Nanobody edits against a HEPN domain-containing protein

The target was a HEPN domain-containing protein: MKGYEECMGNGLLRKIPPSRQKAGESMKAAKNWIGEAEKNIQNQTFNSSVISSYLAMFHSARSILFKDGVREKSHFCIARYLEEKYAKPGSLEQKWIDLLDYYRDLRHERPIQHKFFH

The starting binder was this nanobody: QVQLVESGGGLVQTGDSLRLSCAASGRTSFLIGLGWFRQAPGKERELVAAISEFLDSTYYADFAKGRFTISRDNAKNMLYLRMSSLKPEDTAVYYCAASPIVALVLPANQYQYWGQGTQVTVSS

All structures and outcomes below were computed predictions, not measurements.

The F30S/E53W mutant's affinity was estimated to be lower than that of the starting design, which remained the reference. Binder Phe30, in CDR1, had rested against target Asp98, Leu99 and Tyr102, while binder Glu53, in CDR2, had formed a salt bridge with target Lys95. The mutant could not be placed reliably, and losing either the ring or the charge may have been responsible.

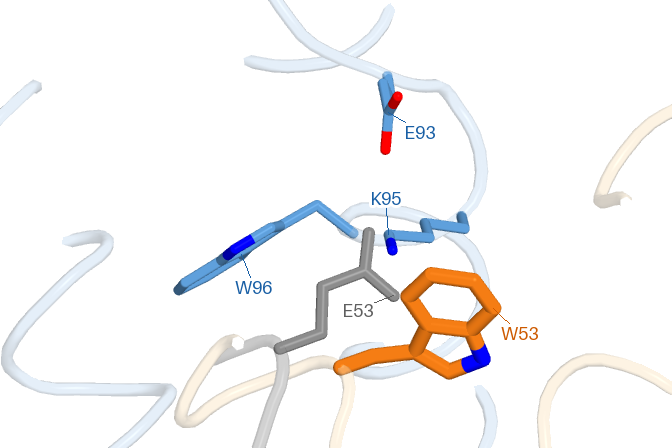
E53W with target Glu93, Lys95 and Trp96, showing the old side chain in gray, the new one in orange and target residues in blue. Here and below, any dashes link polar atoms that lie close in one sampled model; a bond that most other predictions lack is treated as absent in the text.

In simulations of the complex, V102P was predicted to bind less favorably than the reference and was set aside. Binder Val102, in CDR3, had touched target Ser53 and hydrogen-bonded to it through the backbone. Proline lacks an amide hydrogen and restricts the loop, so it may have broken that bond, though no dependable structure emerged to show this.

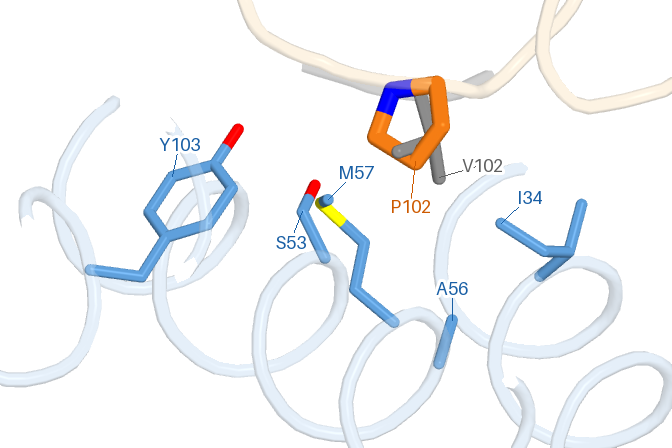
V102P with target Ile34, Ser53 and Met57.

The I32L/L104Y mutant was dropped, with worse predicted binding and an uncertain placement. Binder Ile32, in CDR1, had fitted against hydrophobic target Met57, Trp96 and Leu99, whereas binder Leu104, in CDR3, had only grazed target Glu38. Altered branching at the first site or added bulk at the second could have spoiled the fit.

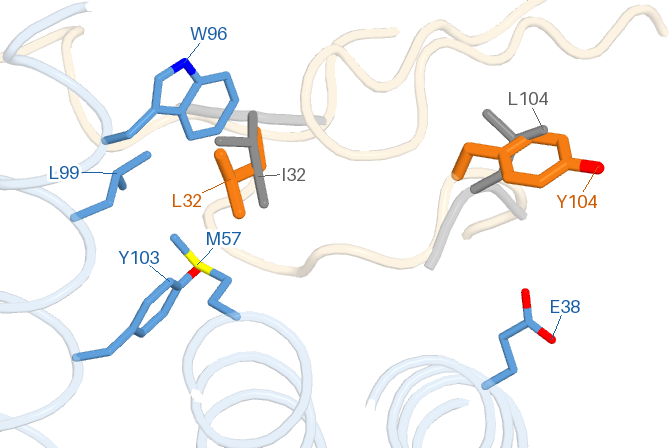
I32L/L104Y with target Glu38, Met57, Trp96 and Leu99.

F30P/I101F was classified by the prediction as affinity-reducing and was not kept. It removed the binder's Phe30 ring and enlarged CDR3 Ile101, which had nestled against Phe46, Ser49 and Val50 on a target helix. Crowding there or a distorted CDR1 was plausible, but the modelled complex was too uncertain to distinguish them.

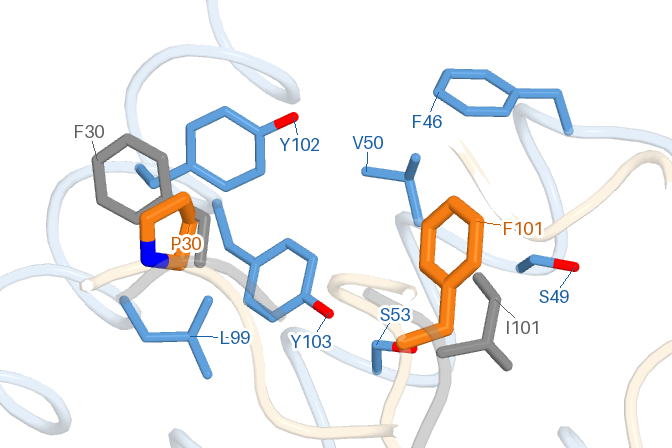
F30P/I101F with target Phe46, Ser49, Val50, Leu99 and Tyr102.

When F30Y/E53Y was applied, contact with the target was predicted to weaken, so the reference stood. Binder position 30 gained only a hydroxyl, while position 53 lost the carboxylate that had paired with target Lys95. The lost charge was a reasonable suspect, but no clear binding arrangement emerged and neither edit was tested alone.

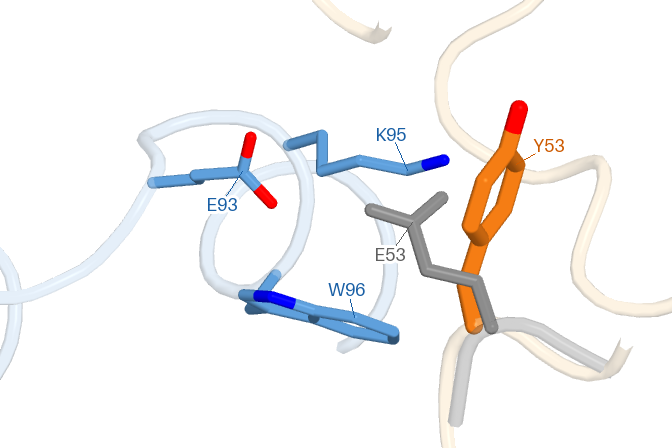
E53Y with target Glu93, Lys95 and Trp96.

The V102L/A103S mutant was expected to bind more tightly and became the reference. Binder Leu102 preserved the backbone hydrogen bond to target Ser53 and also reached target Ile34. Binder Ser103 lay against target Glu38, as alanine had. In CDR1, Ser29 picked up target Leu99 and Ile32 picked up target Lys95. The longer leucine may have filled hydrophobic space better, although its effect could not be separated from that of serine.

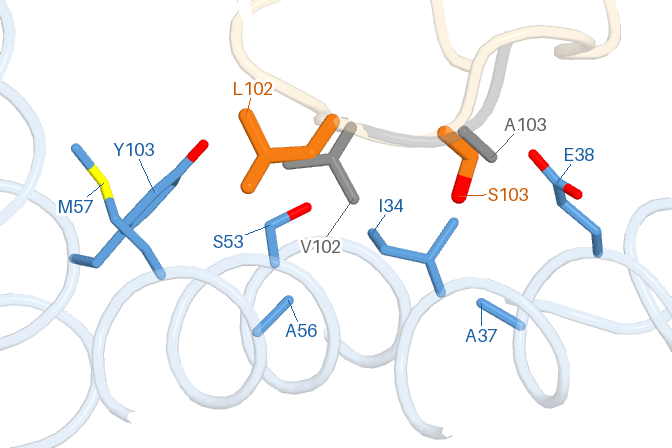
V102L/A103S with target Ile34, Glu38 and Ser53.

The F54W/L104H mutant's affinity was estimated to exceed that of the reference, and both edits were carried forward. In CDR2, Phe54 had touched target Ser60 and Trp96, whereas the larger Trp54 met target Met57 and Trp96. Binder His104 retained leucine's backbone hydrogen bond to target Glu38 and added a side-chain hydrogen bond and closer packing. The recently gained CDR1 contacts disappeared, while binder Phe30 regained target Leu99. A broader ring on the hydrophobic patch and a polar partner for the glutamate could each have helped.

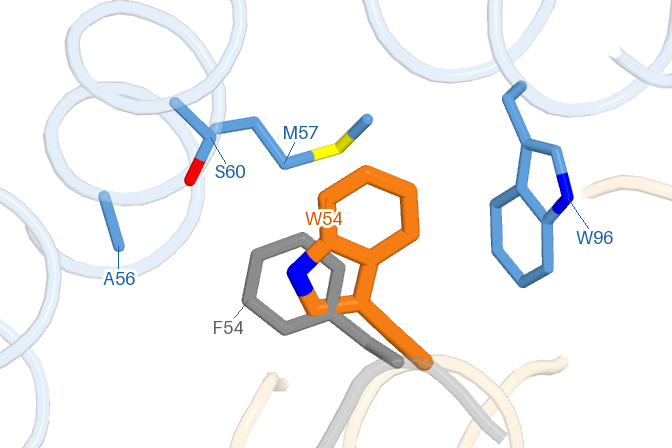
F54W with target Met57, Ser60 and Trp96.

In simulations, P100G/V105S was predicted to bind far less favorably than the reference and was discarded. In CDR3, Pro100 had leaned on target Phe46 and Tyr102, with a backbone hydrogen bond to target Tyr103. Binder Val105 had only brushed target Glu38. The mutant had no trustworthy placement. Glycine may have removed packing and loosened the loop, though the serine could also have contributed.

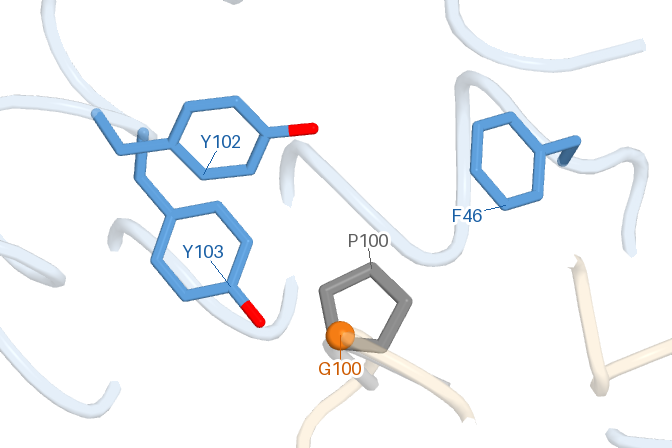
P100G with target Phe46, Tyr102 and Tyr103.

The F30A mutant was a keeper, predicted to bind better, and became the reference. Binder Ala30 still touched target Leu99 and Tyr102 but no longer Asp98. Binder Arg27 now met target Tyr102 and formed a salt bridge with target Asp105, while binder Ser29 hydrogen-bonded to target Asp98. Removing the ring apparently let these CDR1 neighbors engage, outweighing losses that included the side-chain bond from binder His104 to target Glu38.

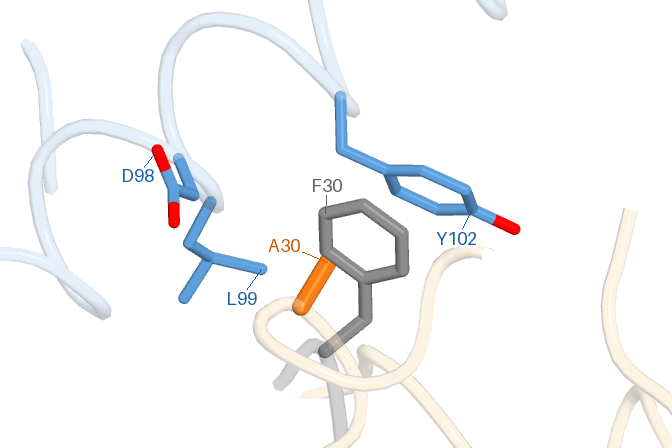
F30A with target Asp98, Leu99 and Tyr102.

P100I was classified as affinity-reducing in the prediction and was not adopted. Binder Ile100 kept proline's contacts with target Phe46, Tyr102 and Tyr103. However, CDR1 lost its salt bridge to target Asp105 and its hydrogen bond to target Asp98. With alanine at binder position 30, those links may have mattered more than the packing that CDR2 recovered against target Met57 and Trp96.

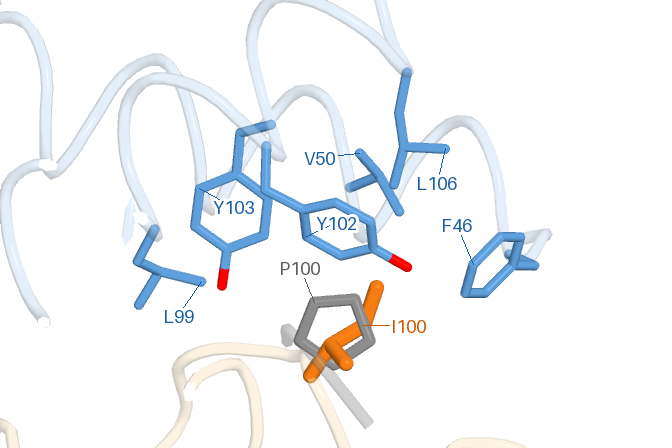
P100I with target Phe46, Tyr102 and Tyr103.

When S29N/P100I was applied, predicted binding persisted about unchanged, and the reference stayed. Binder Asn29 only skimmed target Lys95 and Asp98, giving up serine's hydrogen bond, while binder Ile100 kept proline's partners. The salt bridge to target Asp105 was lost again, and binder Trp54 exchanged target Ile34 for Met57 and Ser60. The contacts did not clearly explain why this pair fared differently from P100I alone.

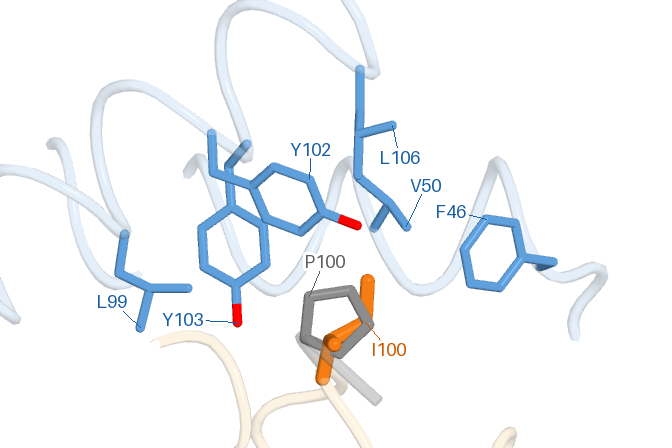
P100I with target Phe46, Val50, Tyr102 and Tyr103.

The S29N mutant was expected to bind about as well as the reference and was not carried forward. Binder Asn29 stayed against target Asp98 without the hydrogen bond that serine had made, suggesting that this bond alone contributed little.

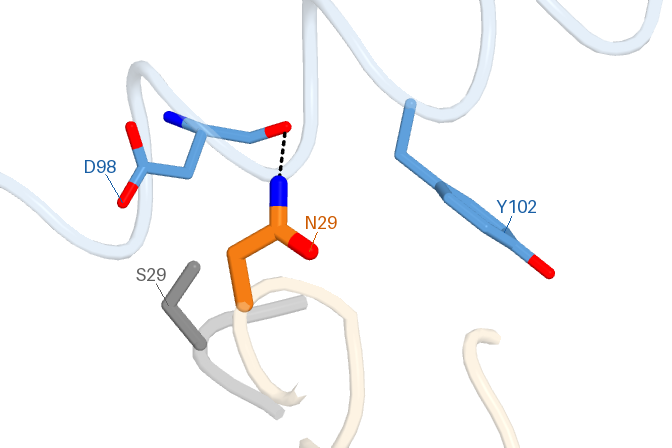
S29N with target Asp98 and Tyr102.

The A30F/P100I mutant's affinity was estimated to be higher than that of the reference, which it replaced. Restored binder Phe30 covered target Asp98 as well as Leu99 and Tyr102, and binder Ile100 held the same partners as proline. Binder Arg27 and Ser29 lost their polar links, but CDR2 recovered packing against target Met57 and Trp96, and binder His104 regained its side-chain bond to target Glu38. Each edit alone had been the less favored choice, so the two residues probably cooperated, perhaps through their shared contact with target Tyr102.

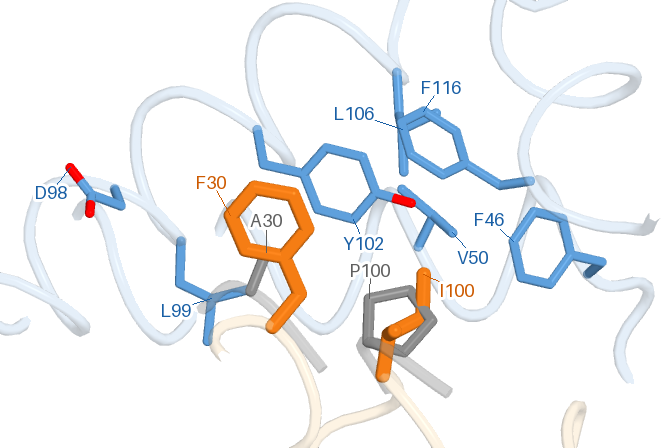
A30F/P100I with target Phe46, Asp98, Leu99 and Tyr102.

In simulations, S29N/E53F was predicted to bind far less favorably than the reference and was rejected. Binder Ser29 had only grazed target Lys95, and asparagine found no consistent partner. Binder Phe53 lost glutamate's salt bridge to target Lys95 and scarcely reached target Trp96, which also lost contact with binder Ile32. Since S29N had been neutral in an earlier background, losing Glu53 was the likelier cause, even though this removed a like charge from beside target Glu93.

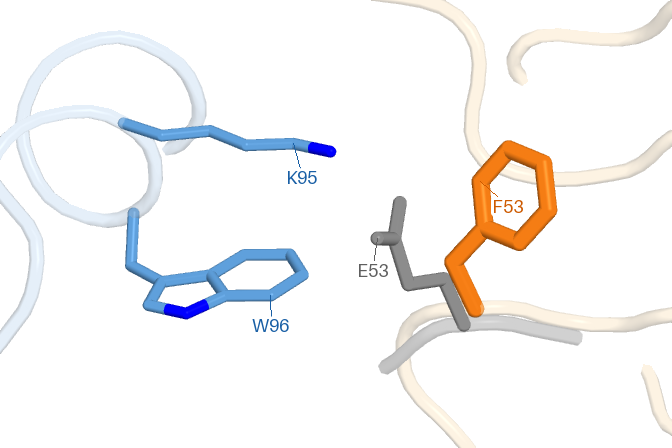
E53F with target Lys95 and Trp96.

The L55V/L102K mutant was dropped, with far worse predicted binding and no reliable placement. Binder Leu55, in CDR2, had made only glancing contact with target Ile34, whereas binder Leu102 had sat against target Ile34 and Ser53. Burying a charged lysine there was the more plausible penalty, although the edits were not separated.

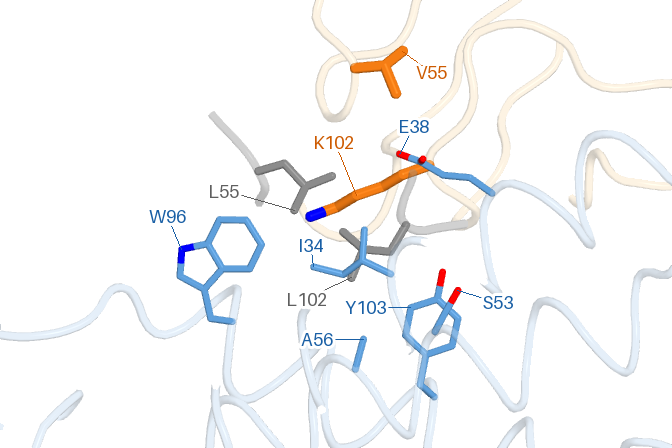
L55V/L102K with target Ile34, Glu38 and Ser53.

The best design carried F54W/P100I/V102L/A103S/L104H. It had a confidently modelled interface and was predicted to bind far better than the start.

Its sequence was: QVQLVESGGGLVQTGDSLRLSCAASGRTSFLIGLGWFRQAPGKERELVAAISEWLDSTYYADFAKGRFTISRDNAKNMLYLRMSSLKPEDTAVYYCAASIILSHVLPANQYQYWGQGTQVTVSS

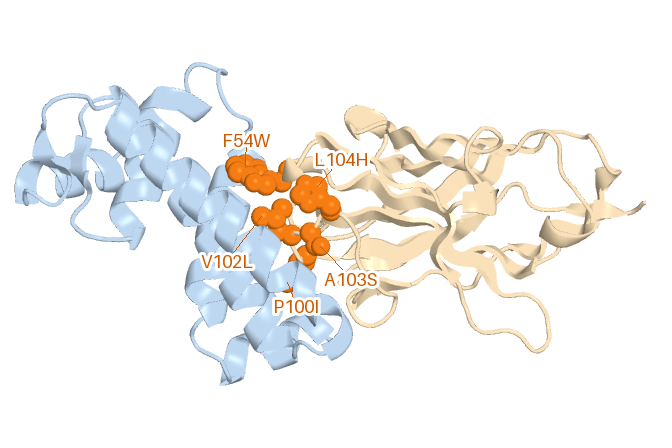
The final complex, with the target in pale blue, the binder in pale orange and side chains that differ from the start as orange spheres.

Overall, the predictions favored hydrophobic CDR3 side chains against the target's helices: Ile100 at target Phe46 and Tyr102, Ile101 at target Phe46 and Val50, and Leu102 at target Ile34, with backbone hydrogen bonds to target Tyr103 and Ser53. Beside these, polar binder Ser103 and His104 hydrogen-bonded to target Glu38, and the unedited binder Leu106, Pro107 and Gln110 gathered around target Ile41. In the other loops, the favored design placed Ile32 and aromatic Trp54 against target Trp96 and kept acidic Glu53 opposite target Lys95.

Binder positions 30 and 100 were best chosen together, since alanine was preferred with proline but phenylalanine with isoleucine did best. The predictions disfavored mutants with an aromatic residue at binder position 53, glycine at 100, or proline or lysine at 102, although of these only the proline was tested alone.